# Mutational analysis of a nanobody against a Pseudomonas MORN repeat variant

Target, a MORN repeat variant from Pseudomonas: MSTQRFAKSQMDTFYPQAPAELQTECIVEMSPQQLIVKYMNDGELVEYIGEMEGEGHYLIRGKGFEASGTLHLADGRRLEGSWKEGQQYGMWRIFLETED

Starting nanobody, numbered sequentially along the chain: QVQLVESGGGLVQTGGSLRLSCAASGRVEDILIIGWFRQAPGKEREFVSSIFFDDGDTFYANSVKGRFTISRDNAKNTVYLQMNSLKAEDTAVYYCAALDKELWGESGSRGYLYWGQGTQVTVSS

Here is the predicted structure of the unmutated complex.
């Protein structure tokens, strides 16, 4: 039971009062026990880490910053959910892709 | 403590190519990410590209995707930025910087601690 790695994933981030940010490159590492999402925000590494709460359901939190989120595995190739960081909140989805 | 030294800057014509190097020394085991940044006169420093030092995963700013390639020589602790199809807008001082594994993991610490002196890239028509 190894961690599956999706290093060429694409993340869409949705905001209540601002345009969506589409196709942000991200790395997703996923196992039955853990989900890790990594991406760059203006050169700074952002990492969310969390654990499975139910089959295909992950609760995650920001590493080193005050943020939380949810991601649900929708069809084996897509994660969808919500996020919150301080006063900001929104929705996100990730299309899982390997390096091929 | 980590020391970073850039090299490879210079004058090149539009459409040309240049390869920058970032040699790391010191406690290189502390490096999580090497990033390239650039700053043109009167502009804010901007992110160009980065690479995870251990596993080689890469990221690119949208302005350089398809034209720039970041890579690492595992044996030499050196990161390269291959710059192709250069444009006048690429003219800047280019800096490499290192994100520290230990400090990045601490609450609120997300910046790059170690910076090189910079290397000038000038793209002329």
């Amino acid at each position: 039971m190894s961690t599956q790695r999706f290093a060429k994933s694409q993340m869409d981030t949705f905001y209540p009062q601002a345009p969506a940010e589409l196709q942000t490159e991200c790395i997703v590492e996923m196992s039955p026990q853990q989900l890790i999402v990594k991406y760059m925000n203006d050169g700074e590494l952002v990492e969310y880490i969390g654990e499975m709460e139910g089959e295909g359901h992950y609760l995650i939190r920001g590493k080193g910053f005050e943020a939380s989120g949810t991601l649900h595995l929708a069809d084996g190739r897509r994660l969808e959910g919500s996020w919150k960081e301080g006063q900001q909140y929104g929705m996100w989805r990730i299309f899982l892709e390997t390096e091929d | 403590q980590v020391q970073l030294v850039e090299s490879g800057g210079g004058l090149v014509q539009t459409g040309g190519s240049l390869r920058l190097s970032c040699a790391a020394s010191g406690r290189v085991e502390d490096i999580l990410i090497i990033g390239w940044f650039r700053q043109a006169p009167g502009k804010e420093r901007e992110f160009v590209s980065s690479i995870f030092f251990d596993d080689g995963d890469t990221f690119y700013a949208n302005s350089v995707k398809g034209r720039f390639t970041i890579s690492r020589d595992n044996a030499k602790n050196t990161v390269y930025l291959q710059m192709n199809s250069l444009k006048a807008e690429d003219t800047a001082v280019y800096y490499c910087a290192a994100l520290d594994k230990e400090l990045w993991g601490e609450s609120g610490s997300r910046g790059y601690l170690y910076w090189g002196q910079g290397t000038q890239v000038t793209v002329s028509s």

All structures and binding effects were predicted by computation, and none was measured experimentally.

## F52Y, W104F and Y112N

In the starting nanobody, Phe52 of CDR2 lay against target Leu45. In CDR3, Trp104 contacted target Leu45, Glu47 and Lys63, while Tyr112 hydrogen-bonded to the backbone of target Gly43. Together, the mutations were predicted to impair binding severely. The mutant could not be placed reliably on the target, so the cause remained unresolved, and the starting design stayed the parent sequence.

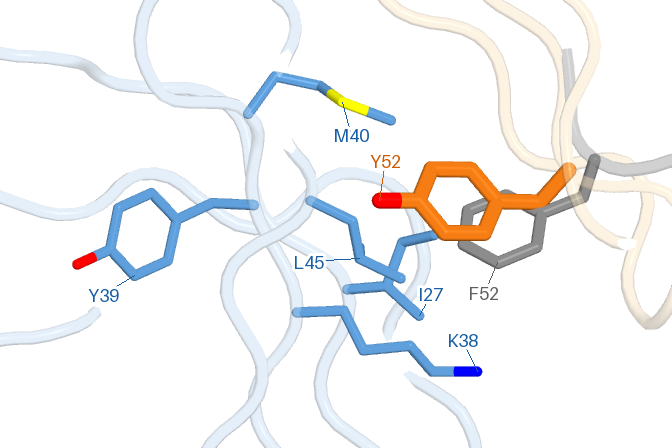
F52Y overlaid on the parent pose, with the old side chain in gray, the new one in orange and target Ile27, Lys38, Tyr39, Met40 and Leu45 in blue. Only one of the repeated predictions is pictured each time, with dashes for its possible hydrogen bonds; the text goes by what most predictions agree on, which may be fewer bonds.

## L32I and R110F

Leu32 of CDR1 grazed target Leu45, and Arg110 of CDR3 rested against target Phe65. With the parent sequence as the baseline, the pair greatly lowered predicted affinity and was discarded. No dependable complex emerged to show whether the altered branching or the new aromatic ring was responsible.

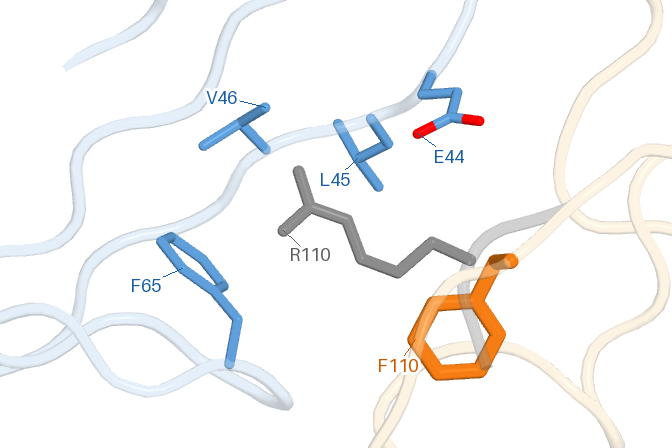
R110F with target Glu44, Leu45, Val46 and Phe65.

## D55N and S107D

Asp55 of CDR2 had no persistent contact, and Ser107 of CDR3 only brushed target Gly64. Modelled binding seemed stronger than for the parent sequence, and both mutations were carried forward. Asn55 lightly touched target Arg5, Asp107 had no regular partner, and binder Arg110 gained hydrogen bonds to the backbone of target Leu45 and Lys63. The benefit may therefore have been indirect, through a better-seated CDR3.

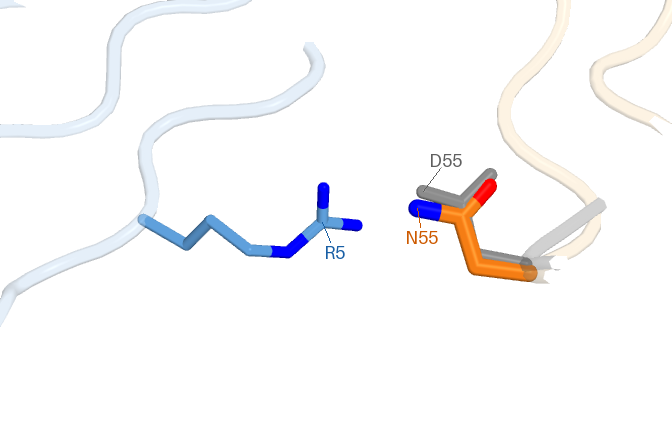
D55N with target Arg5.

## I33L and E106T

Ile33 of CDR1 contacted target Met40 and Leu45, whereas Glu106 of CDR3 had no stable partner. The mutations were predicted to improve binding and entered the parent sequence. Neither new residue engaged the target consistently, but binder Leu99 now met target Leu45, while framework Phe47 left target Asp42. Repacking around the hydrophobic target Leu45 was one plausible explanation.

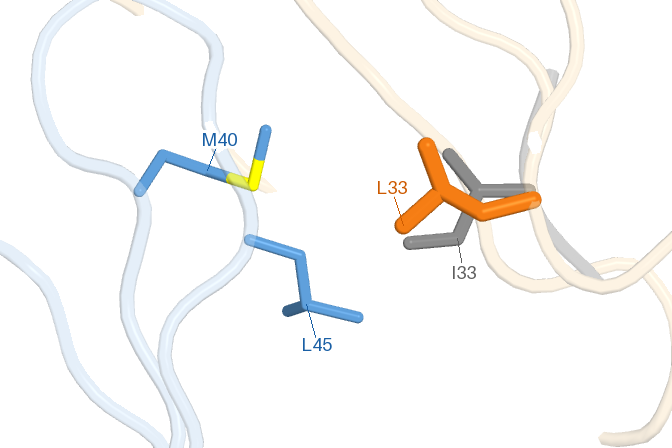
I33L with target Met40 and Leu45.

## D57G and L99F

Asp57 of CDR2 formed a salt bridge with target Arg5 and touched target Ile27, although it lay near the target's acidic Glu29 and Glu99. Leu99 of CDR3 contacted target Leu45. Relative to the parent sequence, computed affinity fell sharply, and the mutant was dropped. Its pose was uncertain, but glycine could not have kept the salt bridge, and phenylalanine may have crowded the interface.

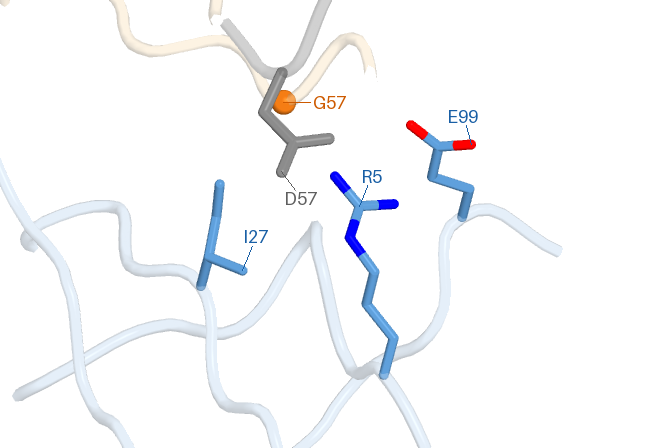
D57G with target Arg5, Ile27 and Glu99.

## L32D and R110M

Binder Leu32 skimmed target Leu45. By now, binder Arg110 contacted target Phe65, formed a salt bridge with target Glu44 and hydrogen-bonded to the Leu45 backbone. Predicted binding appeared far weaker than for the parent sequence, which was retained. Asp32 made no lasting contact, and Met110 only grazed target Glu44. Either a charge near a hydrophobic patch or the uncompensated loss of the arginine's contacts could have been responsible.

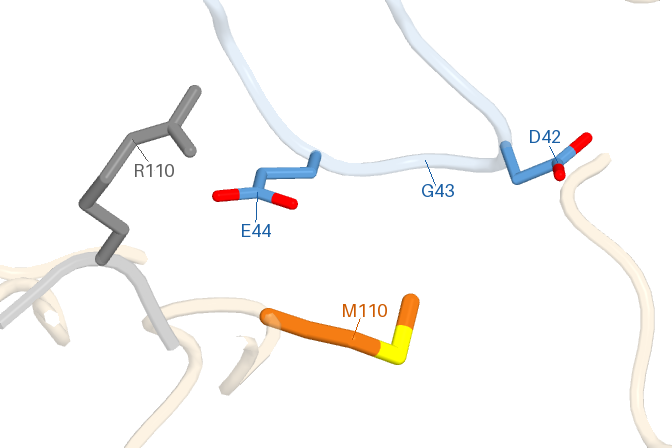
R110M with target Asp42, Gly43 and Glu44, the parent binder overlaid on the mutant pose.

## N55G, D57Q and F59Y

Within CDR2, Asn55 brushed target Arg5, Asp57 paired with that arginine, and Phe59 lay across target Glu25, Ile27, Tyr39 and Met40. According to the predictions, the mutations probably impaired binding, and they were not kept.

Gly55 made only glancing contacts. Gln57 touched target Ala7 and Ile27 and hydrogen-bonded to target Glu99, while Tyr59 kept only target Glu25 and Met40. Framework contacts also shifted, with Phe37 leaving target Gly43. The new interactions apparently did not repay the lost salt bridge and reduced aromatic packing.

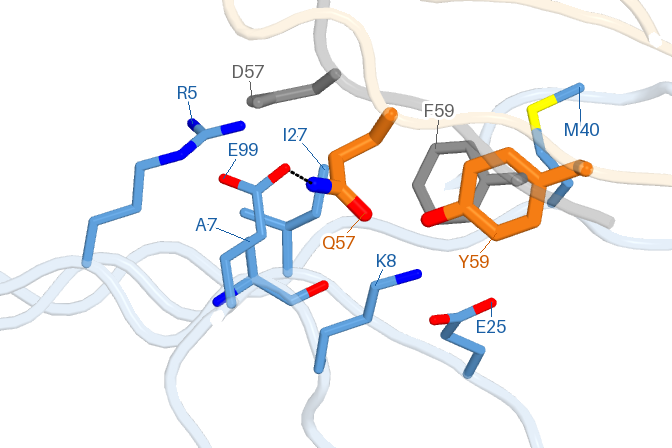
F59Y and D57Q with target residues including Arg5, Glu25, Ile27, Met40 and Glu99.

## W104Y and Y112N

Binder Trp104 lay against target Leu45, Glu47 and Lys63, and binder Tyr112 both covered target Gly43 and hydrogen-bonded to its backbone. Compared with the parent sequence, the pair greatly reduced expected affinity and was rejected. No reliable pose was obtained, although the smaller side chains may have been unable to cover the same surface.

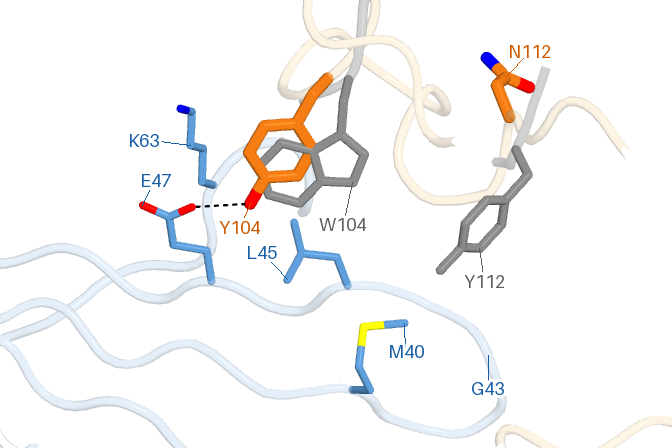
W104Y and Y112N with target Met40, Gly43, Leu45, Glu47 and Lys63.

## L32F and L99E

Both binder leucines faced target Leu45, Leu32 marginally and Leu99 more closely. Modelled binding seemed much weaker than for the parent sequence, and neither mutation was kept. Phe32 settled against target Leu45, but Glu99 merely grazed it and target Gly43, and binder Arg110 lost its salt bridge. A carboxylate was probably a poor partner for this hydrophobic surface, outweighing any gain from the ring.

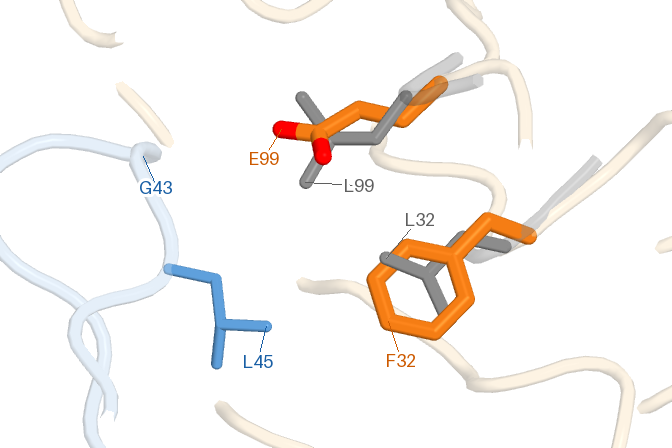
L99E and L32F with target Gly43 and Leu45.

## G108D and Y112D

In CDR3, Gly108 lightly touched target Gly64, and Tyr112 bonded to the backbone of target Gly43. The mutations were predicted to weaken binding greatly and were discarded. Neither aspartate held a contact, and binder Arg110 lost its hydrogen bond to target Leu45. A new hydrogen bond from binder Thr58 to target Lys8 seemingly could not offset the loosening of CDR3.

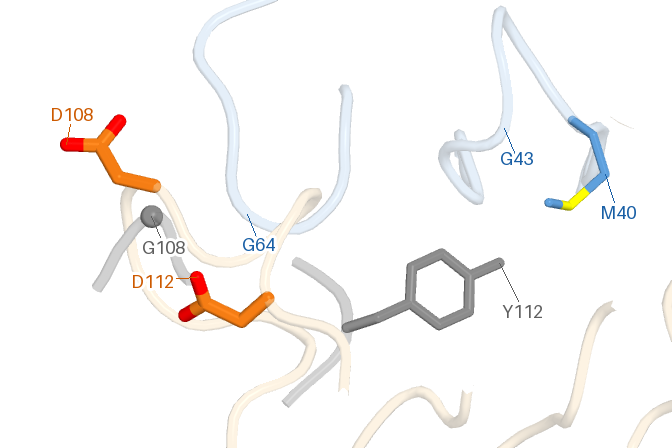
Y112D and G108D with target Met40, Gly43 and Gly64.

## L33F, D57T and R110K

Binder Leu33 had no regular partner, whereas binder Asp57 and Arg110 formed salt bridges with target Arg5 and Glu44, respectively. With the parent sequence as the baseline, predicted affinity dropped steeply, and the mutant was set aside. Without a trustworthy pose, the loss of charge at position 57 could not be separated from added bulk at 33 or altered hydrogen bonding at 110.

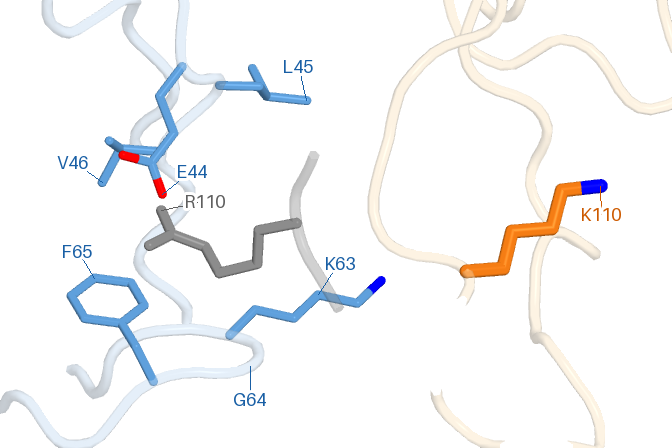
R110K overlaid on the parent pose, with target residues including Glu44, Leu45, Lys63 and Phe65.

## F59P and G108A

Binder Phe59 spanned target Glu25, Ile27, Tyr39 and Met40, and binder Gly108 skimmed target Gly64. Computed binding looked far weaker than for the parent sequence, which was retained. Pro59 reached only target Met40, and Ala108 had no stable contact. Binder Thr58 gained a backbone hydrogen bond to target Lys8, but binder Arg110 lost its bond to target Leu45. Losing the broad aromatic face was a likely cause, although replacing the flexible glycine may also have disturbed CDR3.

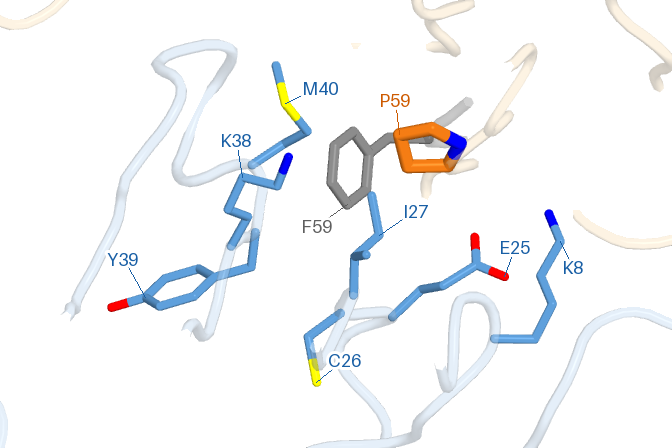
F59P with target residues including Glu25, Ile27, Tyr39 and Met40.

## F53W, N55D and L113Y

Phe53 of CDR2 and Leu113 of CDR3 made no sustained contact, and binder Asn55 only brushed target Arg5. The mutations probably made little difference to predicted binding, so the parent sequence stood. Trp53 and Tyr113 remained unengaged, which may explain their tolerance. Asp55 lay near the like-charged target Glu29 without an evident net penalty.

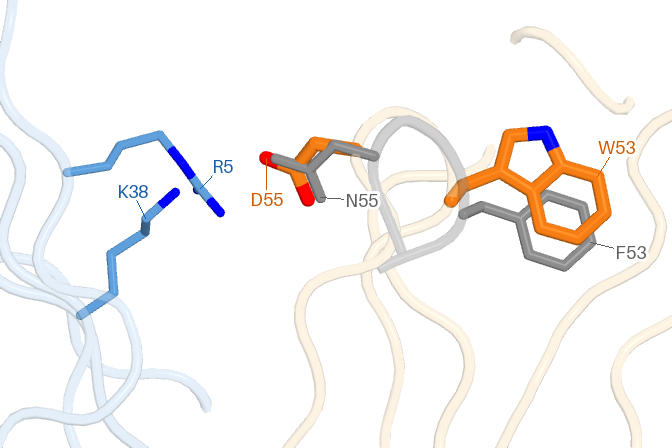
N55D and F53W with target Arg5 and Lys38.

## F52Y, W104F and Y112N in the later parent sequence

Binder Phe52 now contacted target Lys38 as well as Leu45. Binder Trp104 still met target Leu45, Glu47 and Lys63, and binder Tyr112 still bonded to target Gly43. Against this parent sequence, the mutations again lowered predicted affinity severely and were rejected. The pose was once more unresolved, and the intervening gains had apparently not made this aromatic set replaceable.

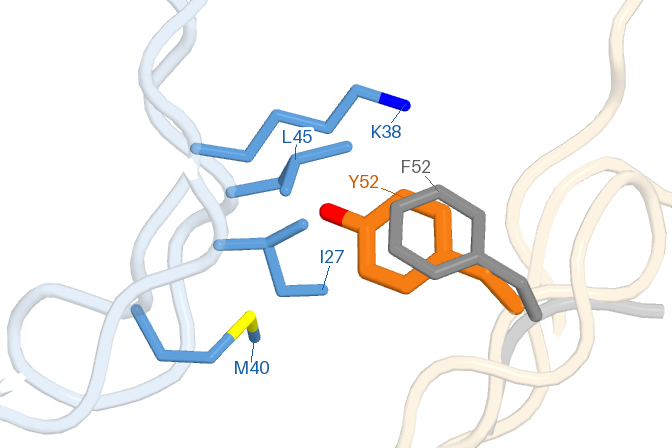
F52Y overlaid on the parent pose, with target Ile27, Lys38, Met40 and Leu45.

## S50T, N55H and R110L

In CDR2, Ser50 and Asn55 made marginal contact with target Met40 and Arg5, respectively. Binder Arg110 engaged target Glu44, Phe65 and the Leu45 backbone. Predicted binding seemed stronger than for the parent sequence, and all three mutations were carried forward.

Thr50 now fitted against target Met40, His55 against target Arg5 and Leu110 against target Gly64. Framework Lys65 regained a salt bridge with target Glu25, and framework Phe47 moved from target Met40 to Asp42. Closer packing and the restored bridge may have outweighed both the loss of the arginine's polar bonds and the approach of binder Asp54 to target Glu29, but no single mutation could be credited.

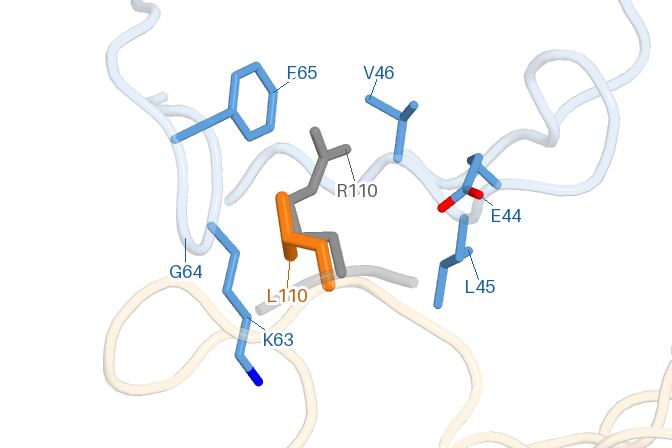
R110L with target residues including Glu44, Leu45, Gly64 and Phe65.

## H55Y, D57N and W104V

Binder His55 and Asp57 both engaged target Arg5, while binder Trp104 covered target Leu45, Glu47 and Lys63. The mutations were predicted to impair binding severely and were dropped. In a shifted pose, Tyr55 contacted target Arg5 and Ala7, Asn57 offered a hydrogen bond in place of the salt bridge, and Val104 had no lasting partner. Binder Lys65 and Leu99 also lost their interactions. Valine was probably too short to replace the indole, although neutralizing Asp57 may have contributed.

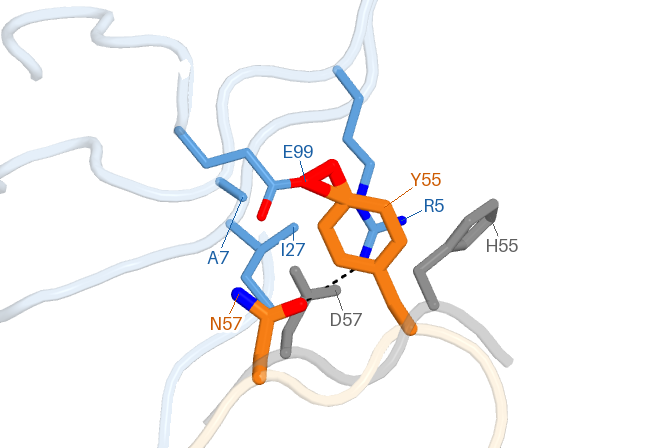
D57N and H55Y with target Arg5, Ala7, Ile27 and Glu99.

## F52Y, W104F and L110R

Binder Phe52 contacted target Ile27 and Leu45, binder Trp104 met target Leu45, Glu47 and Lys63, and binder Leu110 rested on target Gly64. Relative to the parent sequence, modelled affinity was far lower, and the mutant was rejected.

Tyr52 only grazed target Ile27, Lys38 and Leu45, and binder Thr50 left target Met40. Phe104 kept the tryptophan's partners, and Arg110 recovered its salt bridge with target Glu44. The added hydroxyl may have disturbed CDR2 packing, or the smaller ring at 104 may have buried less surface; the effect of L110R was not isolated.

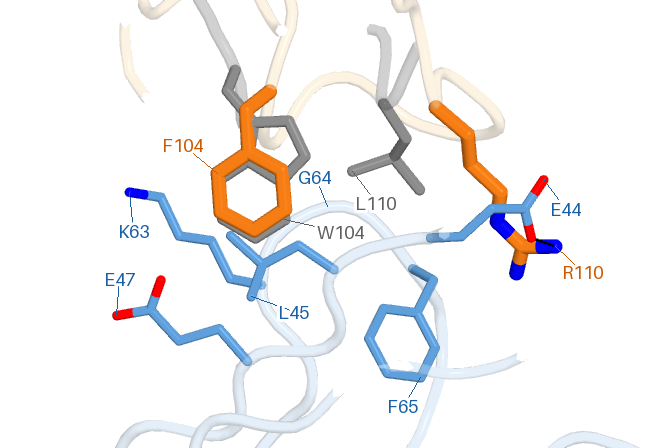
W104F and L110R with target Glu44, Leu45, Glu47, Lys63, Gly64 and Phe65.

## The resulting design and the target's preferences

The best design carried I33L, S50T, D55H (by way of asparagine), E106T, S107D and R110L. It was predicted to bind far better than the starting nanobody, with a confidently modelled interface.

Final sequence: QVQLVESGGGLVQTGGSLRLSCAASGRVEDILLIGWFRQAPGKEREFVSTIFFDHGDTFYANSVKGRFTISRDNAKNTVYLQMNSLKAEDTAVYYCAALDKELWGTDGSLGYLYWGQGTQVTVSS

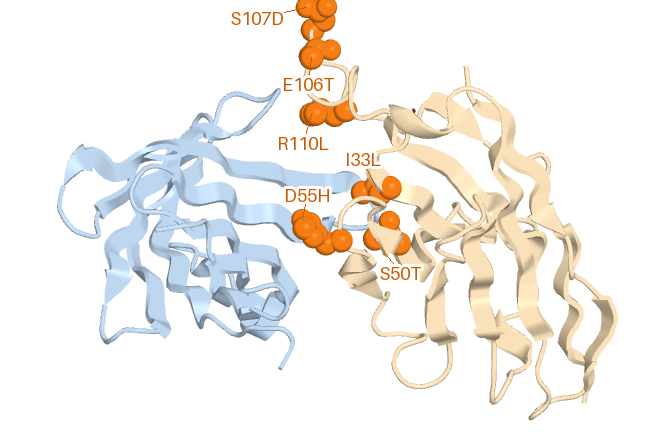
The whole final complex, with the target in pale blue, the binder in pale orange and side chains that differ from the start as orange spheres.

The predictions favored hydrophobic coverage of target Ile27, Met40 and Leu45, supplied by binder Leu33, Thr50, Phe52, Phe59, Leu99 and Trp104. The target loop at Gly43 was held by binder Tyr112, with its hydrogen bond to the backbone, and by framework Phe37 and Phe47. Around this core, the favored binder placed an acidic Asp57 and a packing His55 against target Arg5, and a basic Lys65 against target Glu25. Binder position 110 did not require a charge, since leucine against target Gly64 served in the best design.

The predictions disfavored every mutant that shrank binder Trp104 or Tyr112, replaced Phe52 or Phe59, removed the charge of Asp57, or put an acidic or aromatic residue at 32 or 99. Because mutations always came in groups, these preferences remained inferences. Overall, the computed gains came from changing peripheral residues while preserving the aromatic core and the salt bridge to target Arg5.